Side-chain swaps in an antibody Fv against ribosomal protein bL20

The target is large ribosomal subunit protein bL20 from Treponema pallidum.

Target sequence: MSRSLSSNGRVRRRKRILKLAKGFRGRCGTNYKAAKDAVSKALAHSYVARRDRKGSMRRLWISRINASVRTQGLSYSRFMNGLLQAGIALNRKVLSNMAIEDPGAFQTVIDASKKALGGGAC

Starting Fv, numbered sequentially along each chain: VH: QVQLVQSGAEVKKPGSSVKVSCKASGYTFSDANIHWVRQAPGQGLEWMGIIFTLVDFTYYNQRFKGRVTITADESTSTAYMELSSLRSEDTAVYYCARALYRRRYFDYWGQGTLVTVSS VL: DIVMTQTPLSLSVTPGQPASISCRSSQSLVDDYGTTYLHWYLQKPGQSPQLLIYKASNRASGVPDRFSGSGSGTDFTLKISRVEAEDVGVYYCMQSVYSPFTFGQGTKLEIK

Predicted starting complex, target first:
């Protein structure tokens, strides 16, 4: 039965939560549990949400760029290398937004990458 | 010997347009990007945009809000920058500058073109 | 946009003495491949800018070895070991890690 392992994990987690909630004790003696939950959720939400959003946005940008350039015979890695060779200093966020908001301009970016790769884009 | 020779000074009225040329020589035109940079009197340098001369790819500084157009003609090895809807604050020296591929820094500059916008 | 801040904005130096110019950026100038895109230009009076230092520490062709660049991340320095009369002008740092490319305000160097 894994009850003792669950107990150990719960004890560790509770100690971390209690440590973080220390600043709330003085104001809400009888509401310690509520203060603990608020601190735990606020810290987890702000930290995890920022990390998740940043990682998710980057993956979304790369996925959109990759999908667009693959229809024209380029991998994402070759596309980005072609831009490096061309000296085109656009970040992934700008490239992804351009692919959506101005497909014509993004097509010229693709053409620039292909030309810089010396026709090896196929 | 790499050279970038620009067109002569211009005096313009507000609301008009100006087109500055930049003729490149001494290298293969399609081996480098052309950038445009301006400098208001007594002020610093301001990047305006880039053209990748192998294809018709351009990218502009957003502060110009679509007033700038950069083009190139490979057959004459000449780049052009057109600035429309001119304002008095557009009075500046306009430079073209070369950046070889991958380098993203300007190893040669044109002599500059003074554009005066007087009301 | 990446903000580039130069200090000092004006510098008066006795000939033969060293000079140092600082450039600070609002974010890192190192790209995903580890390359630093910080460059230094000199604009002599009445002239176009000319490249001095590229990628933080590399002297451009024909630039005397009394010019050196250093720094990393967001803090960069241009040093002149012995200032000469021909070094008079305005010094600019520029970032090209991301468009739009941006310049520092300039540092005017004069001889005392």
């Amino acid at each position: 039965m894994s009850r003792s392992l669950s107990s150990n994990g719960r004890v560790r987690r509770r100690k971390r939560i209690l440590k973080l909630a220390k600043g709330f004790r003085g104001r809400c003696g009888t509401n310690y549990k509520a203060a603990k939950d608020a601190v735990s959720k606020a810290l987890a939400h702000s930290y995890v949400a920022r990390r998740d959003r940043k990682g998710s946005m980057r993956r979304l940008w790369i996925s959109r760029i990759n999908a667009s350039v693959r229809t024209q015979g380029l991998s994402y890695s070759r596309f980005m290398n072609g831009l490096l060779q061309a000296g085109i200093a656009l970040n992934r966020k700008v490239l992804s937004n351009m692919a959506i908001e101005d497909p014509g301009a993004f097509q010229t970016v693709i053409d620039a990458s292909k030309k810089a790769l010396g026709g090896g884009a196929c | 010997q790499v050279q970038l020779v620009q067109s002569g000074a211009e005096v313009k009225k507000p609301g008009s347009s100006v087109k500055v040329s930049c003729k490149a020589s001494g290298y293969t035109f399609s081996d480098a990007n052309i950038h445009w940079v301006r400098q208001a009197p007594g002020q610093g340098l301001e990047w305006m945009g880039i053209i990748f001369t192998l294809v018709d790819f351009t990218y502009y500084n957003q502060r110009f809000k679509g007033r700038v157009t950069i083009t190139a003609d490979e057959s004459t090895s000449t780049a052009y920058m057109e600035l429309s809807s001119l304002r008095s604050e557009d009075t500046a020296v306009y430079y073209c500058a070369r950046a070889l591929y991958r380098r993203r820094y300007f190893d040669y500059w044109g002599q500059g073109t003074l554009v005066t916008v007087s009301s | 946009d990446i903000v580039m801040t130069q200090t000092p904005l004006s510098l008066s130096v006795t000939p033969g003495q060293p000079a140092s110019i600082s450039c600070r950026s609002s974010q890192s100038l190192v790209d995903d491949y580890g390359t630093t895109y910080l460059h230094w230009y000199l604009q002599k009076p009445g002239q176009s800018p000319q490249l001095l230092i590229y990628k933080a520490s590399n002297r451009a062709s024909g630039v005397p070895d009394r010019f050196s660049g250093s720094g990393s991340g967001t803090d960069f320095t241009l040093k002149i070991s012995r200032v000469e009369a021909e070094d008079v002008g305005v010094y600019y740092c520029m970032q090209s890690v991301y468009s739009p490319f941006t310049f520092g305000q300039g540092t005017k160097l004069e001889i005392k």

Every structure and binding outcome described here comes from computation, and none from measurement.

Trial 1. Heavy-chain V55Y is a predicted improvement on the starting design. In CDR-H2, Val55 rests against Asp111, Ala112 and Lys115 of a target helix. Tyrosine gives up Asp111, keeps the others and extends to target Ala86 and Ala116. Its broad ring may cover these small hydrophobic residues more fully, enough to offset the loss of hydrogen bonds from heavy-chain Asn33 and Arg102 to the target backbone. The variant becomes the reference, the best design so far, on which the next trial builds and against which it is compared.

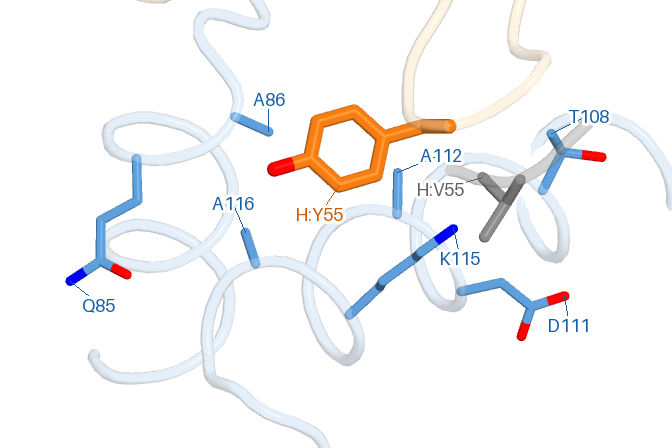
Heavy-chain V55Y is shown near target Ala86, Asp111, Ala112, Lys115 and Ala116, with the old side chain gray, the new one orange and target residues blue. Each close-up shows one of several predicted models, with close polar atoms joined by dashes; the description keeps to bonds found in a majority of the models.

Trial 2. The heavy-chain Y55F + light-chain V97R variant is predicted to bind far more weakly than the reference. Without the hydroxyl, the ring still meets target Ala86, Ala112 and Lys115 but no longer Ala116. In CDR-L3, arginine only grazes target Ala89, as valine does. Heavy-chain Arg102 gains a hydrogen bond to the backbone of target Gln85, while light-chain Asp32 loses its salt bridge to target Arg92. Extra positive charge may be unwelcome beside this basic target, but the effects of the swaps cannot be separated. Neither is kept.

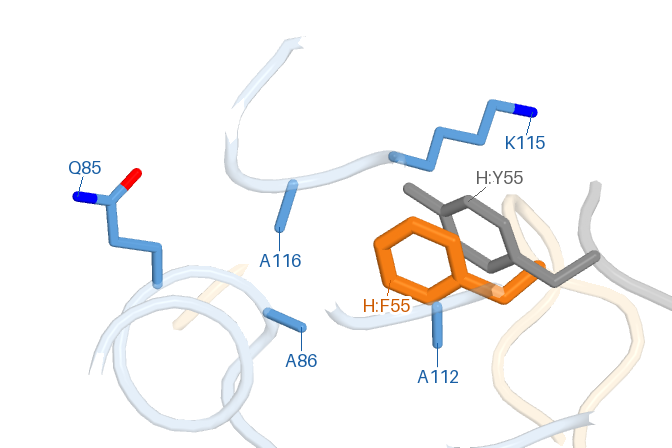
Heavy-chain Y55F is shown with target Ala86, Ala112, Lys115 and Ala116.

Trial 3. Heavy-chain F52Y + heavy-chain R104V + light-chain D31V is classed as sharply reducing predicted affinity. In the reference, heavy-chain Phe52 lies against target loop residues Gly87 and Ile88, Arg104 of CDR-H3 meets target Ala89, and Asp31 of CDR-L1 brushes target Leu84. The variant cannot be placed reliably on the target, so there are no new contacts to show which swap is responsible. The reference stands.

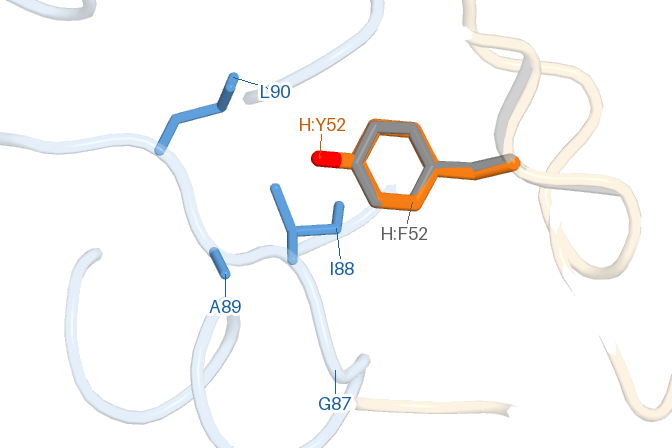
Heavy-chain F52Y is shown near target Gly87 to Leu90, with the old binder laid onto the new pose.

Trial 4. Under heavy-chain F52L, the interface is expected to become weaker. The side chain keeps its contact with target Ile88 and exchanges Gly87 for Ala86, while heavy-chain Arg102 gains a hydrogen bond to the backbone of target Gln85. With this version of CDR-H2, a flat ring may fit the exposed backbone at the glycine better than a branched side chain does. The swap is not carried forward.

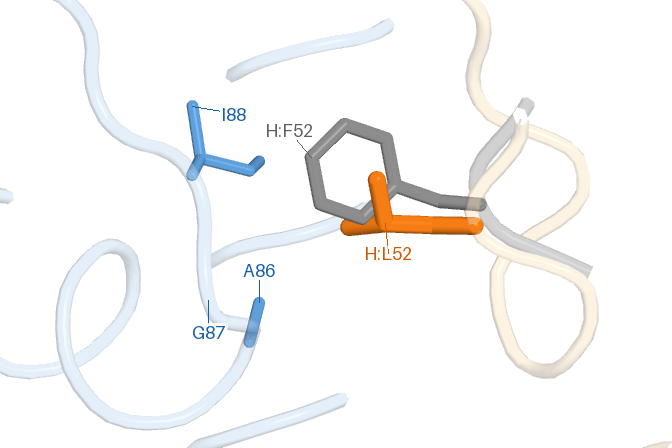
Heavy-chain F52L is shown with target Ala86, Gly87 and Ile88.

Trial 5. Per the model, heavy-chain F52L + T53P + Y55A probably enhances recognition of the target slightly. Leucine again trades target Gly87 for Ala86 while holding Ile88, and alanine retains only target Ala112 from the patch that tyrosine covers. Position 53 makes no lasting target contact as either threonine or proline. Heavy-chain Asn33 recovers its hydrogen bond to the backbone of target Ala86 and heavy-chain Arg104 regains target Gly87, while heavy-chain Tyr59 leaves target Val94 and Met98. Since F52L alone is unfavorable, its companions evidently compensate, perhaps because proline stiffens the loop or alanine lets it settle differently. All three swaps enter the reference.

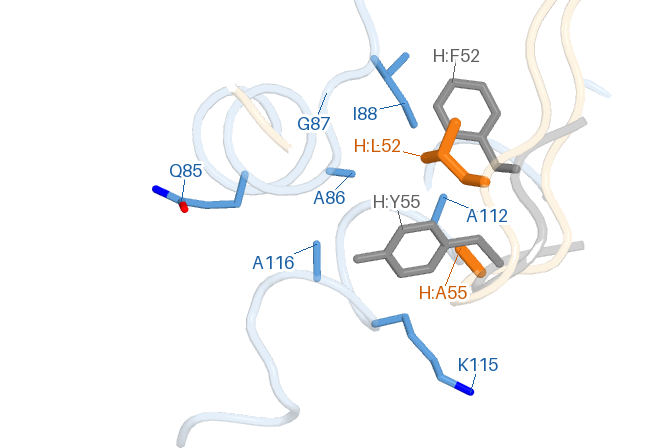
Heavy-chain Y55A and F52L are shown with target Ala86, Gly87, Ile88, Ala112, Lys115 and Ala116.

Trial 6. Heavy-chain R102M amounts to a neutral change in predicted binding. This CDR-H3 arginine lies along target Leu84 and Gln85, whereas methionine meets target Gln85 and Tyr32. Heavy-chain Tyr59 gains contact with target Met98, and new hydrogen bonds reach the target's N-terminus, but light-chain Asp32 loses a salt bridge to target Arg58. The gains and losses may cancel, and a long, flexible side chain seems to serve here even without a charge. The reference keeps arginine.

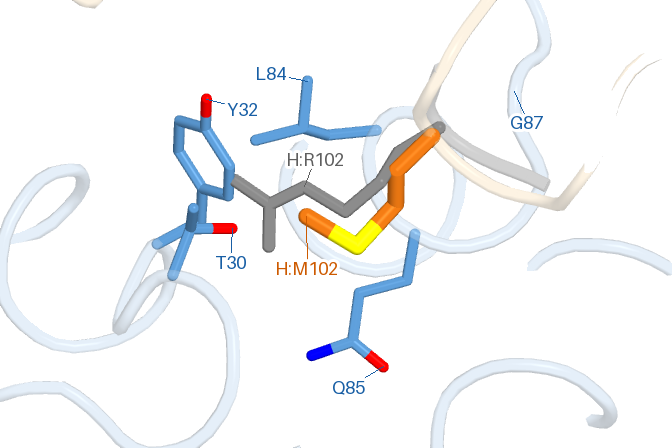
Heavy-chain R102M is shown near target Tyr32, Leu84 and Gln85, with the old binder superimposed on the new pose.

Trial 7. The heavy-chain L54F variant is a slightly stronger predicted binder than the reference. Leucine at this CDR-H2 position touches only target Lys115, while phenylalanine also reaches Ala86 and Ala116. The ring plausibly fills part of the hydrophobic patch vacated by heavy-chain Tyr55. Heavy-chain Tyr59 gains contact with target Ile88 and a hydrogen bond to the backbone of target Ala89. Light-chain Ser99 loses a hydrogen bond to that same backbone, and some packing against target Gly87 and Leu90 also goes, which may limit the benefit. The swap joins the reference.

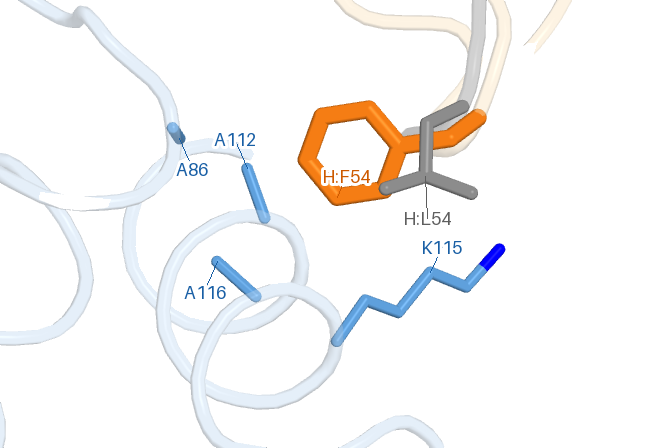
Heavy-chain L54F is shown with target Ala86, Ala112, Lys115 and Ala116.

Trial 8. Heavy-chain R102Y + light-chain V97F is computed to be affinity-reducing. Neither ring finds a new partner: tyrosine rests on target Gln85 as arginine does, and phenylalanine, like valine, hardly reaches target Ala89. Light-chain Tyr98 gains contact with target Leu90 and a hydrogen bond to target Arg92, but light-chain Asp32 loses its salt bridges to target Arg58 and Arg92. The lost charge pairing is a likely cause, though it cannot be assigned to either swap. Both are dropped.

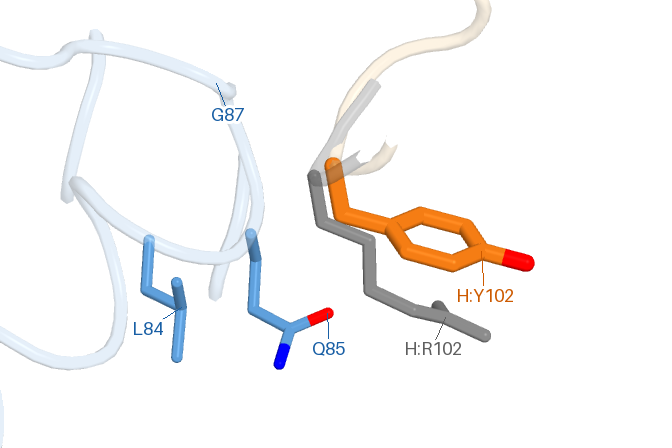
Heavy-chain R102Y is shown with target Leu84, Gln85 and Gly87.

Trial 9. With heavy-chain N33H + P53Q + A55Y, the modelled interface becomes far weaker. The Fv adopts a different pose. In CDR-H1, the hydrogen bond from Asn33 to the backbone of target Ala86 gives way to one from histidine to target Asp102. Position 55 moves from target Ala112 to Val94 and Met98, and position 53 still has no stable partner. Tyrosine at 55 is favorable in trial 1, so the loss probably reflects its changed surroundings or the accompanying swaps. The reference is unchanged.

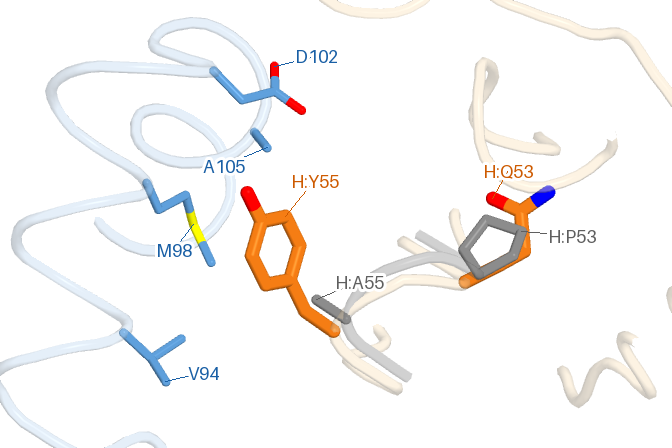
Heavy-chain A55Y and P53Q are shown near target Val94, Met98, Asp102 and Ala105, with the old binder laid onto the new pose.

Trial 10. According to the model, heavy-chain L100P + light-chain V97Y probably impairs recognition severely. Heavy-chain position 100 has no persistent target contact before or after, and light-chain position 97 stays at the fringe of target Ala89. Light-chain Asp32 again loses its salt bridges, and heavy-chain Phe54 leaves target Ala86, although hydrogen bonds form to target Gln85 and Arg92. The effect appears indirect: proline may distort CDR-H3, or tyrosine may crowd the neighboring loops. Neither swap is retained.

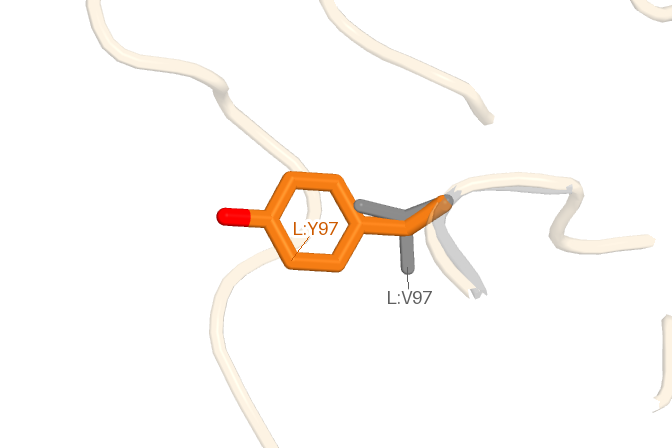
Light-chain V97Y is shown with no target residue close enough to be drawn.

Trial 11. Heavy-chain Y101L + light-chain Y37R yields an improvement in predicted binding. In CDR-H3, Tyr101 skims target Gln85, Ala86 and Gly87, and leucine makes similarly faint contact with Gln85 and Ala86. In CDR-L1, both tyrosine and arginine only just reach target Leu84. The contacts do not explain the gain, and neither swap is tested alone. Both pass into the reference.

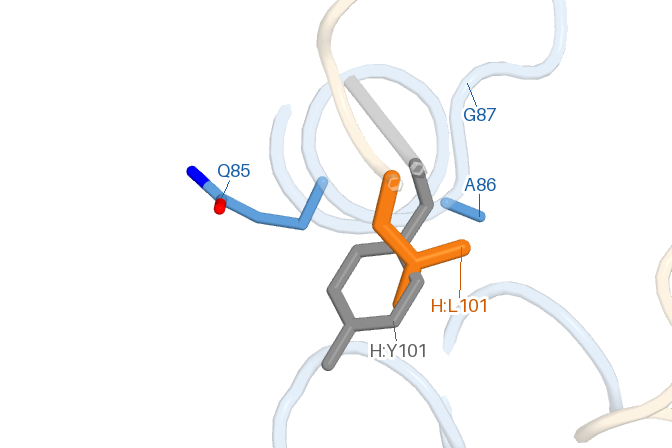
Heavy-chain Y101L is shown with target Gln85, Ala86 and Gly87.

Trial 12. The heavy-chain A55F + light-chain D32P variant is expected to be a weaker binder than the reference. Phenylalanine spreads from target Ala112 onto Ala86, Lys115 and Ala116, but heavy-chain Phe54 loses target Ala86 and Ala116, suggesting that the adjacent rings compete for one patch. Proline cannot form the aspartate's salt bridges to target Arg58 and Arg92 and merely grazes the latter. Heavy-chain Asn33 also loses its hydrogen bond, although the light chain gains others to the backbone of target Met80 and Ala89. Either swap could account for the decline, and neither is kept.

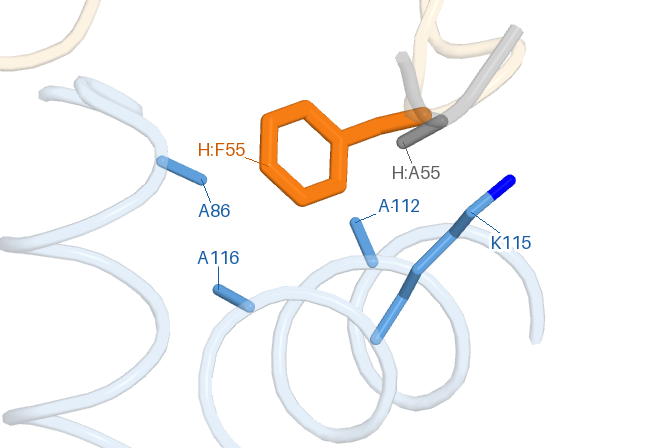
Heavy-chain A55F is shown with target Ala86, Ala112, Lys115 and Ala116.

Trial 13. Heavy-chain F57V + R104S is classed as greatly lowering computed affinity. In the reference, Phe57 of CDR-H2 spans target Ile88 in the loop and Thr108, Val109 and Ala112 in the helix, while heavy-chain Arg104 leans on target Ala89. No dependable pose emerges for the variant. Shortening both side chains presumably removes important packing, but the share of each is unknown. The reference stands.

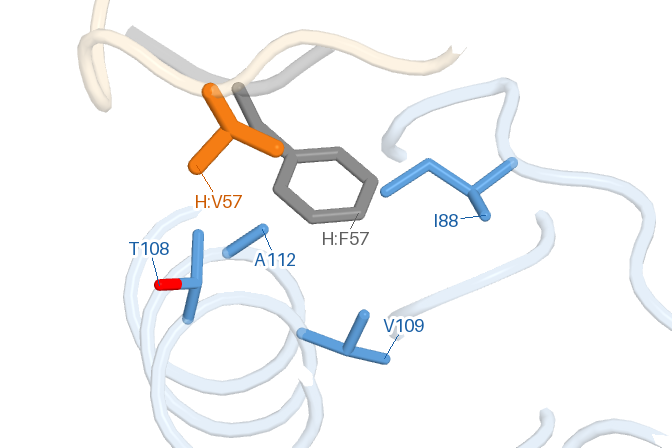
Heavy-chain F57V is shown with target Ile88, Thr108, Val109 and Ala112.

Trial 14. Under heavy-chain F57N + light-chain D32Q, the interface is predicted to become far weaker. A small polar amide replaces the ring that covers the largely hydrophobic surface around target Ile88 and Val109, and a neutral amide replaces the charge paired with target Arg58 and Arg92. Both changes are plausible liabilities, but the variant's placement is too uncertain to read new contacts. Neither is carried forward.

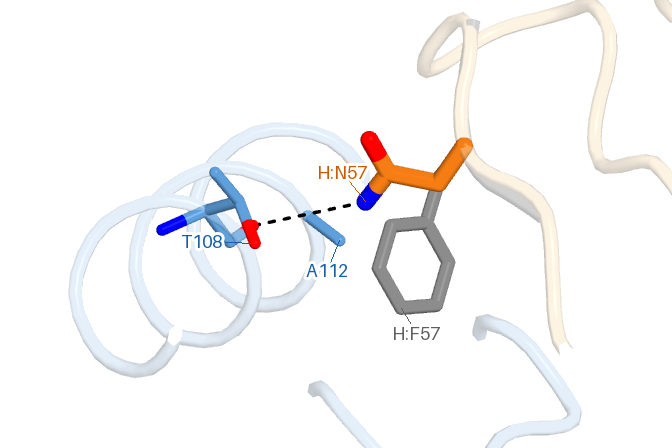
Heavy-chain F57N is shown near target Thr108 and Ala112, with the old binder superimposed on the new pose.

The best design overall is the reference established in trial 11, which differs from the start by heavy-chain F52L + T53P + L54F + V55A + Y101L and light-chain Y37R. It is predicted to bind far better than the starting Fv, and its interface is modelled with confidence.

Final Fv: VH: QVQLVQSGAEVKKPGSSVKVSCKASGYTFSDANIHWVRQAPGQGLEWMGIILPFADFTYYNQRFKGRVTITADESTSTAYMELSSLRSEDTAVYYCARALLRRRYFDYWGQGTLVTVSS VL: DIVMTQTPLSLSVTPGQPASISCRSSQSLVDDYGTTRLHWYLQKPGQSPQLLIYKASNRASGVPDRFSGSGSGTDFTLKISRVEAEDVGVYYCMQSVYSPFTFGQGTKLEIK

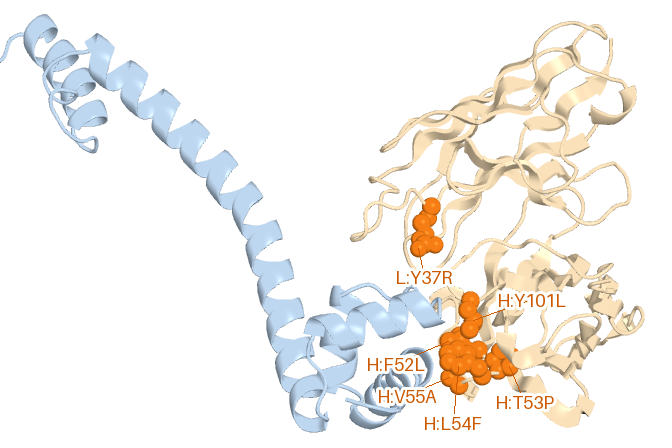
The whole final complex is shown with the target pale blue, the binder pale orange and the side chains that differ from the start as orange spheres.

The predictions favor a binder whose CDR-H2 lays hydrophobic side chains across target Ala86 to Leu90 and the helix face from Thr108 to Ala116. Heavy-chain Phe57 bridges these surfaces, and Tyr59 beside it both packs against the loop and hydrogen-bonds to its backbone. A single aromatic ring at heavy-chain position 54 or 55 suits the patch formed by target Ala86, Lys115 and Ala116. The best arrangement pairs heavy-chain Phe54 with Leu52, Pro53 and a small Ala55, although the leucine is unfavorable when introduced alone.

Around this core, the favored design keeps hydrogen bonds from heavy-chain Asn33 and light-chain Ser99 to the target backbone, heavy-chain Arg104 against target Ala89, and a long side chain at heavy-chain position 102 against target Gln85. An acidic residue at light-chain position 32 complements target Arg58 and Arg92. The link to Arg92 seems the more important, since its loss repeatedly accompanies weaker predicted binding.

The predictions disfavor variants with rings at both heavy-chain positions 54 and 55, a small or polar residue at heavy-chain 57, proline at heavy-chain 100, an uncharged residue at light-chain 32, or a bulky replacement for light-chain Val97. Each of these cautions rests on combined swaps, so none establishes the cost of a single change.